Designing a small binder for a TIGR02594 family protein

How can a small protein hold on to a surface where greasy side chains lie among lysines, hydroxyl groups and exposed backbone? It has to cover the nonpolar patches while giving new partners to the polar groups it takes away from water. Here a 63-residue minibinder meets that problem on a site made largely of helices and loops. Every structure and binding effect that follows comes from computation, and none has been measured.

The target sequence: MSNYPEGTAARVVEVAIAEIGTIEEGDNLTKYGKFTKADGLPWCGSFVNWCFHHAGVKLPSMVSTAMGAHKLKEVSRWHDADPQIGDLAFMDFPHDGVDRISHIGIVVGVDGKTVTTIEGNTSGTGDQRNGGMVMVKVRAFGSGKEVVGFGRPKFVPFKGDFPIVEAPKTSAAKPKKEVKDGKIKSITRKLGS

The starting binder: MKKYKGMTLEEIYNLLDDDLQELFEKFLKELMKKYGMTFEELDTPEVKEEVEKQFPFVFNDEY

Co-folded model of the target and the binder:
């Protein structure tokens, strides 16, 4: 039934499109988390792993988005700019100037300084990284924006037209600055001797 | 590359998202009680096998 070959970015986009509108079955309970053996956890990364698996594209775990970004940087698949369809958009919502990635989406369109993404565990105006839905979003990238970089998986080359995904009409939400006390960063100090 | 096999538990912890750090800490606390060990004593091959079994998604390099 698919017109897009396994292993291609186009196939990933097609798989992700079919999931739009999925709502978690319970509190962070989804087929995506079941697939990654991480059910009950925030599932934006599990959604990505599920889509890539069903498209025949190998991908390391994205269940921890911060570790997923680290893994892609270590194999030279990280890009600060120039997104392409099929890229993974990595996002940092809660912290100004702190490089702590906490959300991820699949790039399905590029327009100027925004990307259109399909994302798991988001919402319209509610919680952007634990909202419980698969949705299409528009995300800004660049210095001071919510998308801080792109992971570029290895795809089988594809020469056709990609599936079309329309960007929603919503403006990007203004980030809210969150003031937090310093956290104890050392697990050694937290647990003691 | 065997990047994760050579890492300490603290190094692994520092690469995790906040939510996963909480779960990791909770599990290590359980292991400390189970074995009567301090945190510094947990960095053994046996404990790392248990951690890998509990958190396979941290160590999975390919789906």
């Amino acid at each position: 039934m698919s017109n897009y070959p396994e292993g291609t970015a186009a196939r990933v986009v097609e798989v992700a499109i079919a999931e739009i509108g999925t709502i978690e079955e319970g509190d962070n309970l989804t087929k995506y988390g079941k697939f990654t053996k991480a059910d009950g956890l925030p599932w934006c990364g599990s959604f990505v792993n599920w889509c890539f698996h069903h498209a025949g594209v190998k991908l390391p775990s994205m269940v921890s988005t911060a570790m997923g970004a680290h893994k892609l940087k270590e194999v030279s698949r990280w890009h600060d700019a120039d997104p392409q369809i099929g890229d993974l958009a990595f996002m940092d919502f809660p912290h100004d100037g702190v490089d702590r990635i906490s959300h991820i989406g699949i790039v399905v369109g590029v327009d100027g300084k925004t990307v259109t993404t399909i994302e798991g565990n988001t919402s319209g105006t509610g919680d952007q990284r634990n909202g419980g839905m698969v949705m299409v979003k528009v995300r800004a990238f660049g210095s001071g924006k919510e998308v801080v970089g792109f992971g570029r998986p290895k795809f089988v080359p594809f020469k056709g037209d990609f599936p079309i995904v329309e960007a929603p009409k919503t403006s990007a939400a203004k980030p809210k600055k969150e003031v937090k006390d310093g956290k104890i960063k050392s697990i050694t100090r937290k647990l003691g001797s | 590359m065997k990047k994760y096999k050579g890492m300490t538990l603290e190094e692994i912890y520092n690469l995790l998202d906040d939510d996963l750090q909480e779960l990791f800490e909770k599990f290590l606390k359980e292991l400390m009680k189970k074995y009567g060990m301090t945190f510094e004593e947990l960095d053994t091959p046996e404990v790392k096998e248990e951690v890998e079994k509990q958190f396979p998604f941290v160590f999975n390099d390919e789906y």

Each round makes one or more substitutions in the binder and compares the result with the running best, which at first is the starting design.

Round 1. What does E22K/E30K/Y63K do? The binder's E22 and E30, in its second helix, have no steady contact with the target. Its terminal Y63 lies against target F35, T36, N49 and S61, and hydrogen-bonds to the backbone of T36 and L59.

Prediction: The variant comes out behind and is set aside. It cannot be placed reliably on the target. Losing the ring or adding so much positive charge could be responsible, but the substitutions cannot be judged separately.

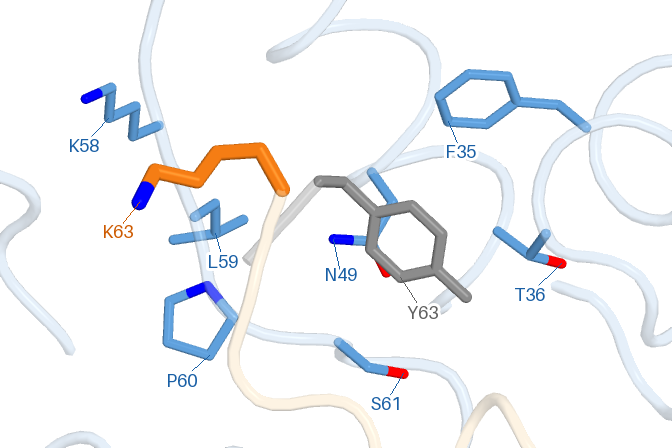
Y63K beside target F35, T36, N49 and S61, with the old side chain gray, the new one orange and target residues blue. Each close-up shows one of several predicted models, with close polar atoms joined by dashes; some don't hold up in repeat predictions, and the text doesn't count them.

Round 2. The binder's D17, in the loop between its first two helices, hydrogen-bonds to target S64 and T65 and to the backbone of T65 and A66. What if D17F puts a ring there?

Prediction: Binding is essentially unchanged, and D17 stays. The phenylalanine rests on target L41, P42, V63 and S64, so new nonpolar contact may make up for the lost hydrogen bonds.

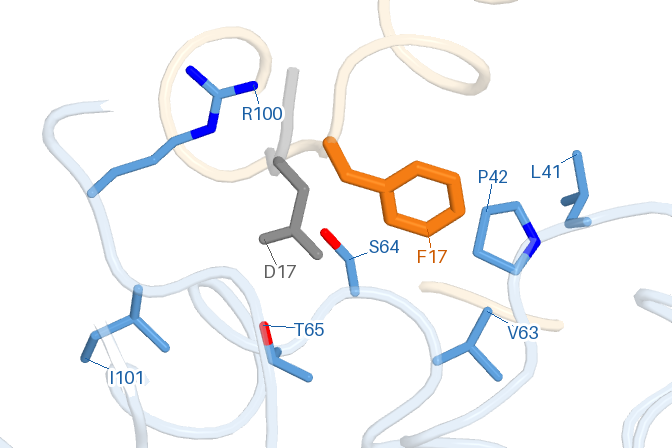
D17F among target L41, P42, V63, S64 and T65.

Round 3. In the binder's first helix, Y13 leans on target I187 and hydrogen-bonds to K190. How does Y13H fare?

Prediction: The two designs come out about level, so Y13 remains. Histidine still covers target I187 but loses the bond to K190, while binder Y4 picks up target H70 and E74. That exposed hydrogen bond is probably worth little.

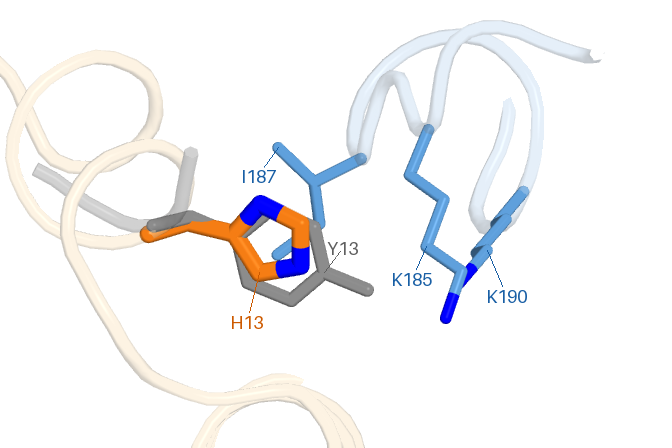
Y13H near target I187 and K190.

Round 4. What about K3S/T38K/Y63I? The binder's K3 forms a salt bridge with target E74, its loop residue T38 has no steady partner, and Y63 sits against target F35, T36, N49 and S61.

Prediction: The set is predicted to improve binding and becomes the running best. Binder S3 only grazes target H70 and E74, and K38 grazes S193. I63 keeps target F35, N49, S61 and the backbone bond with L59, though it loses T36. Meanwhile binder M1 settles on target H70 and K73, and the backbone of K2 bonds to H70. No single substitution can take the credit, but the design evidently tolerates losing both the salt bridge and the tyrosine.

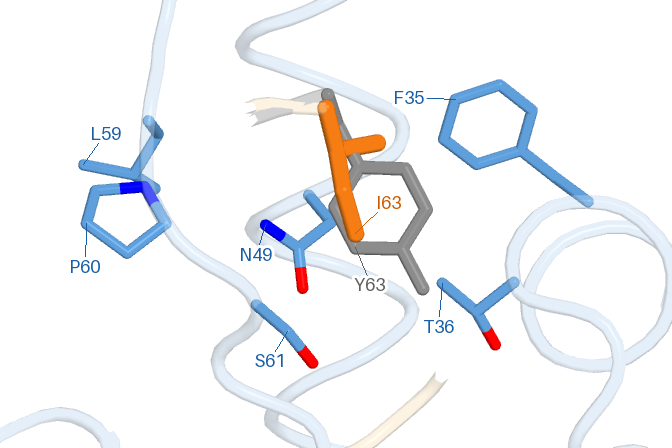
Y63I beside target F35, T36, N49 and S61.

Round 5. F57, in the binder's tail, sits on target A38 and V63, and its backbone bonds to S61. What follows from F57R?

Prediction: Binding is predicted to be severely impaired, and F57 is kept. No dependable bound arrangement emerges. The likely trouble is that a flexible, charged chain cannot replace a broad ring on this nonpolar patch.

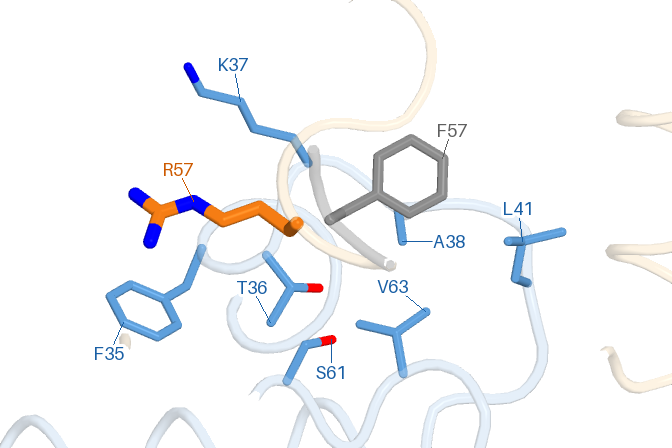
F57R near target K37, A38, L41 and V63.

Round 6. Does charge matter at K29, which rests on target L191 from the binder's second helix? K29E reverses it.

Prediction: There is no appreciable change, and K29 stays. Glutamate also rests on target L191, although a few contacts elsewhere lapse. The contact probably uses the hydrocarbon stem that both side chains share.

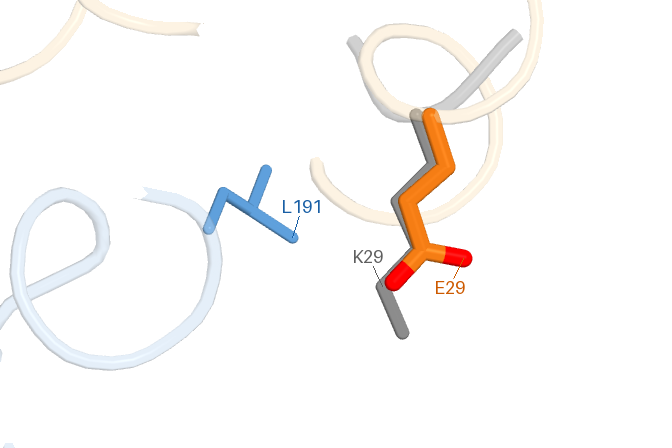
K29E against target L191.

Round 7. In the running best, binder D17 now only brushes target residues V63 through A66, R100 and I101. What does D17N make of that position?

Prediction: The amide is predicted to stabilize the complex and is carried forward. N17 hydrogen-bonds to target S64 and T65 and to the backbone of T65, A66 and I101. Asparagine is about the size of aspartate, but it can donate hydrogen bonds as well as accept them and has no charge to bury. That plausibly suits a spot lined with hydroxyls and backbone.

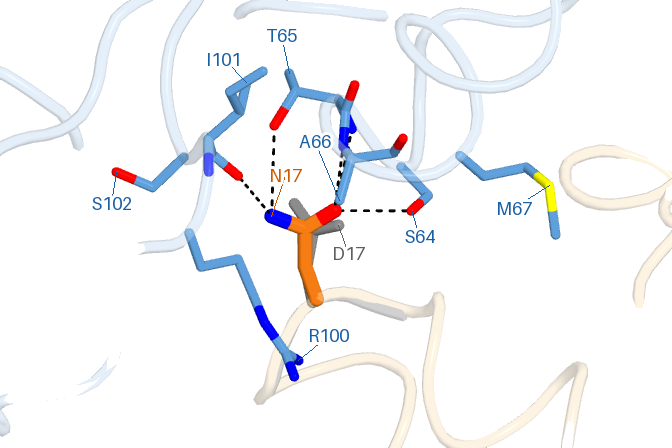
D17N among target S64, T65, A66 and I101.

Round 8. Binder F57 now covers target K37, A38, L41 and V63, with its backbone still bonded to S61. Can proline do that job, in F57P?

Prediction: This variant falls far behind and is dropped, with no trustworthy placement on the target. Proline is nonpolar, but it is small, lacks a backbone NH and constrains the loop. Taken with arginine, it suggests that the site needs a large hydrophobic surface.

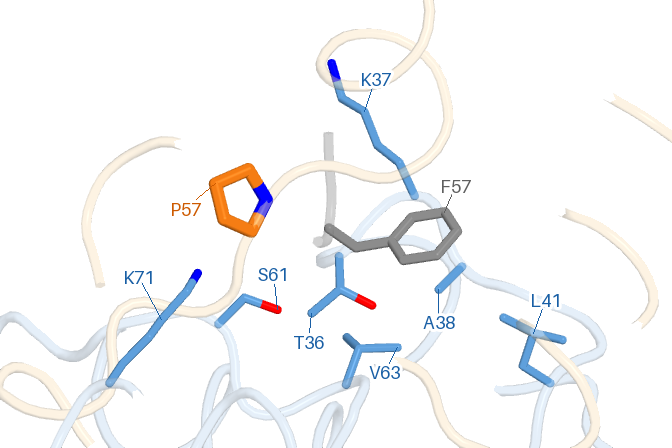
F57P, overlaid on the earlier design's pose, near target K37, A38, L41 and V63.

Round 9. The binder's N17 bonds to target S64, T65, A66 and I101. What happens with N17E?

Prediction: Glutamate is predicted to destabilize the complex greatly, so N17 remains. E17 keeps the bonds to target S64, T65 and A66 but loses I101, and binder M1 and K2 let go of the target. With neutral phenylalanine tolerated and asparagine preferred to aspartate, the likely cost is a buried charge, here on a longer chain.

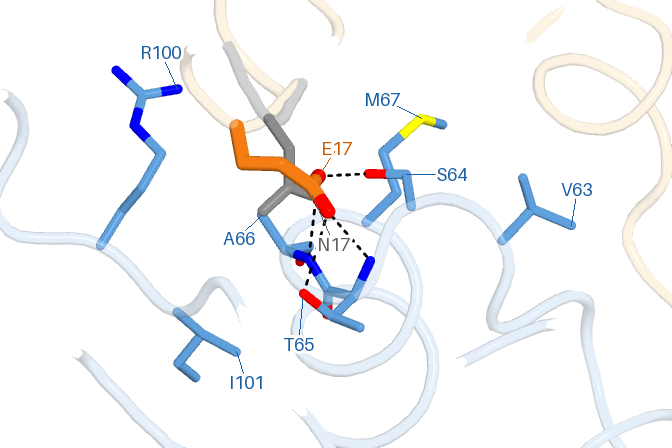
N17E among target S64, T65, A66 and I101.

Round 10. The binder's loop residue E40 touches and hydrogen-bonds to S193, the last residue of the target chain. What is the effect of E40K?

Prediction: Lysine comes out ahead in the prediction and joins the running best. It still touches target S193, without the hydrogen bond. The contacts do not explain the gain, though attraction to the chain's terminal carboxylate is conceivable.

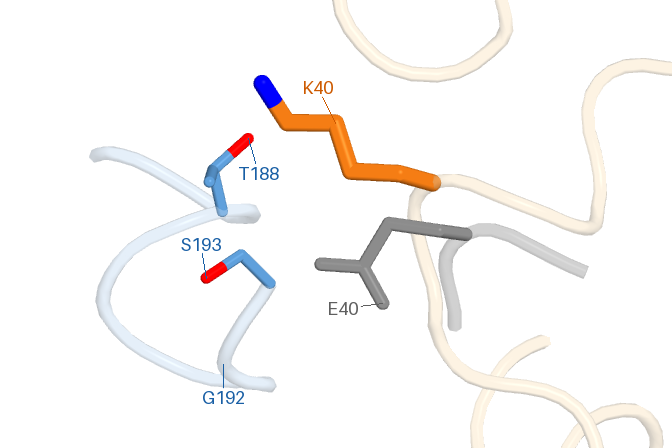
E40K near target T188, G192 and S193.

Round 11. K48, in the binder's third helix, makes no lasting contact with the target. Does K48M make a difference?

Prediction: It is predicted to impair binding heavily and is discarded. Methionine has no steady target contact either, and binder L15 even gains backbone bonds to target S64 and M67. Nothing at the interface accounts for the loss; the lysine may support the binder's own fold.

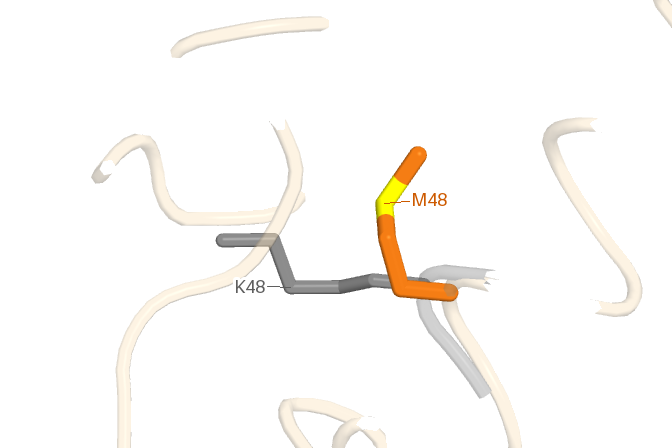
K48M, with no target residue near enough to be drawn.

Round 12. N60, in the binder's tail, bonds through its backbone to target S61 and K71. What does N60S change?

Prediction: Serine comes out behind, and N60 is retained. Both bonds survive and binder E62 gains a salt bridge with target K58, but binder V58 loses its backbone bond to target K71. The asparagine may help to shape the tail.

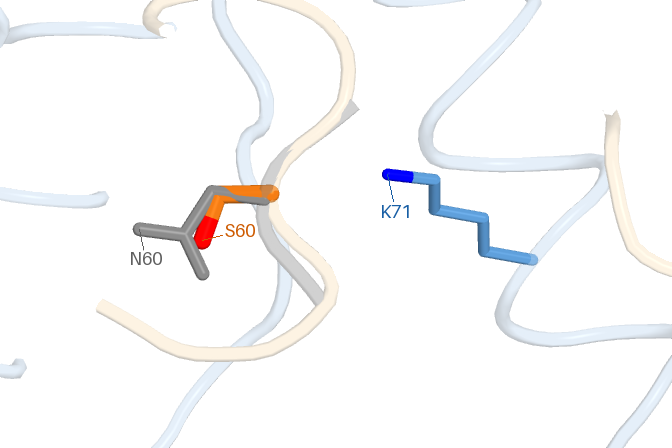
N60S near target K71.

Round 13. How does L16N/Q21W/V58S fare? Binder L16 lies on target M67 and bonds through its backbone to R100. Binder Q21 just reaches target R100, and the backbone of V58 bonds to target K71.

Prediction: The complex is predicted to be far less stable, and the set is rejected. The binder finds no convincing position. Two hydrophobic loop residues turn polar as a bulky ring arrives, and any of these changes could be the cause.

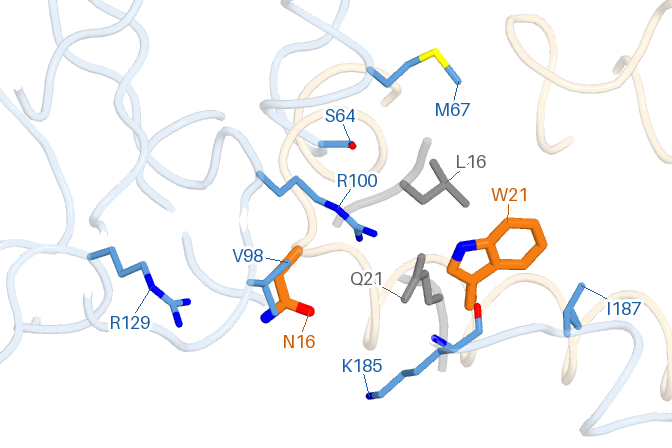
Q21W and L16N, overlaid on the earlier design's pose, near target M67, R100 and R129.

Round 14. Early in the binder's second helix, D19 touches target P42. What does one more methylene do, in D19E?

Prediction: The design drops far behind, so D19 stays. E19 keeps target P42 and adds a salt bridge with R129, but binder N17 loses target S64 and binder L16 loses its bond to R100. Reaching the arginine may pull the neighboring loop out of place.

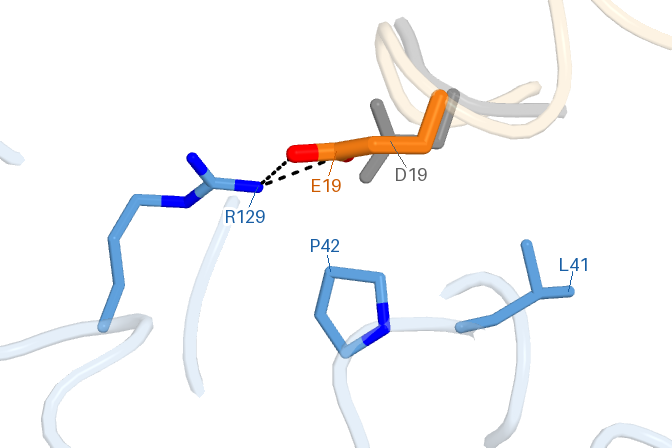
D19E near target L41, P42 and R129.

Round 15. What comes of F24Y/F59Y/D61S? The binder's F24, in its second helix, skims target I187. In the tail, F59 bonds through its backbone to target K71, and D61 forms a salt bridge with the same lysine.

Prediction: Binding is predicted to suffer badly, and none of these is kept. Binder Y24 still skims target I187, Y59 hardly reaches K71, and the new serine only brushes target L59 and P60. Binder N60 also loses its backbone bond with target S61. The tail seems to loosen, though the blame cannot be divided.

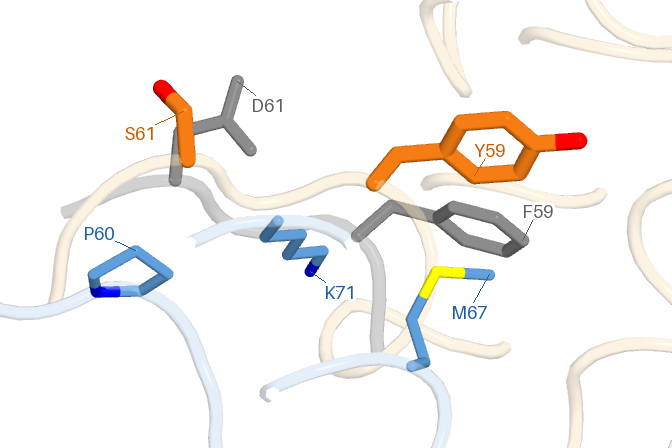
D61S and F59Y near target P60, M67 and K71.

Round 16. L20, in the binder's second helix, contacts target L41, V63 and S64. Does its isomer behave differently, in L20I?

Prediction: Isoleucine is predicted to improve binding and is adopted. It keeps target V63 and S64 but leaves L41. Binder F57 shifts from target K37 to L41, and binder V58 regains target M67. Branching nearer the backbone may let these nonpolar groups fit together more closely.

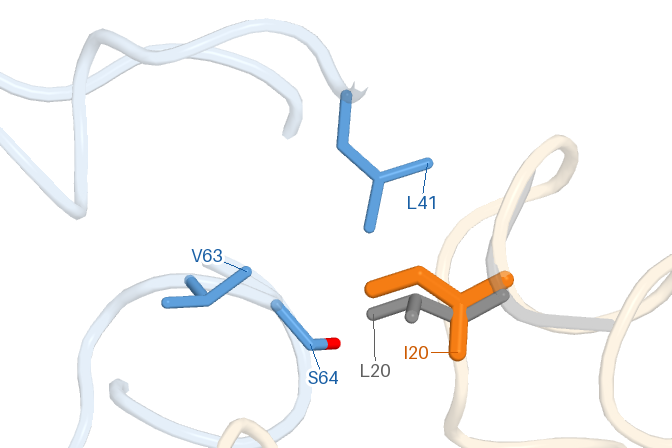
L20I beside target L41, V63 and S64.

The best design overall carries K3S/D17N/L20I/T38K/E40K/Y63I. It comes out far ahead of the start in the prediction, and its interface is modelled with confidence.

Its sequence: MKSYKGMTLEEIYNLLNDDIQELFEKFLKELMKKYGMKFKELDTPEVKEEVEKQFPFVFNDEI

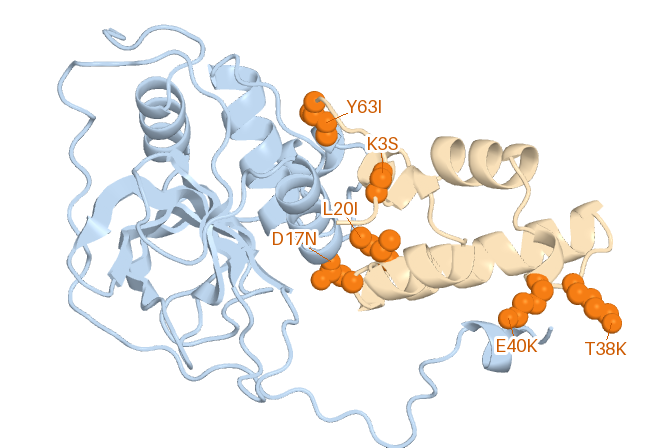
The final complex, with the target pale blue, the binder pale orange and the side chains that differ from the start as orange spheres.

So what does this target want? The predictions favor a large hydrophobic ring at binder position 57, over target A38, L41 and V63, with isoleucine nearby at 20. At binder position 17 they favor a short, neutral amide that bonds to target S64, T65, A66 and I101. The binder's tail does best with N60 and D61 in place by target S61 and K71, and isoleucine is acceptable at 63. Binder L15 and L16 cover target M67, and F39 covers I187 and L191, though none was tested alone. Lysine is preferred to glutamate at binder position 40, while 13 and 29 tolerate the alternatives tried.

The predictions argue against arginine or proline at binder position 57, glutamate at 17 or 19, serine at 60 and methionine at 48. They also advise weighing any new salt bridge against the hydrogen bonds that are lost around it.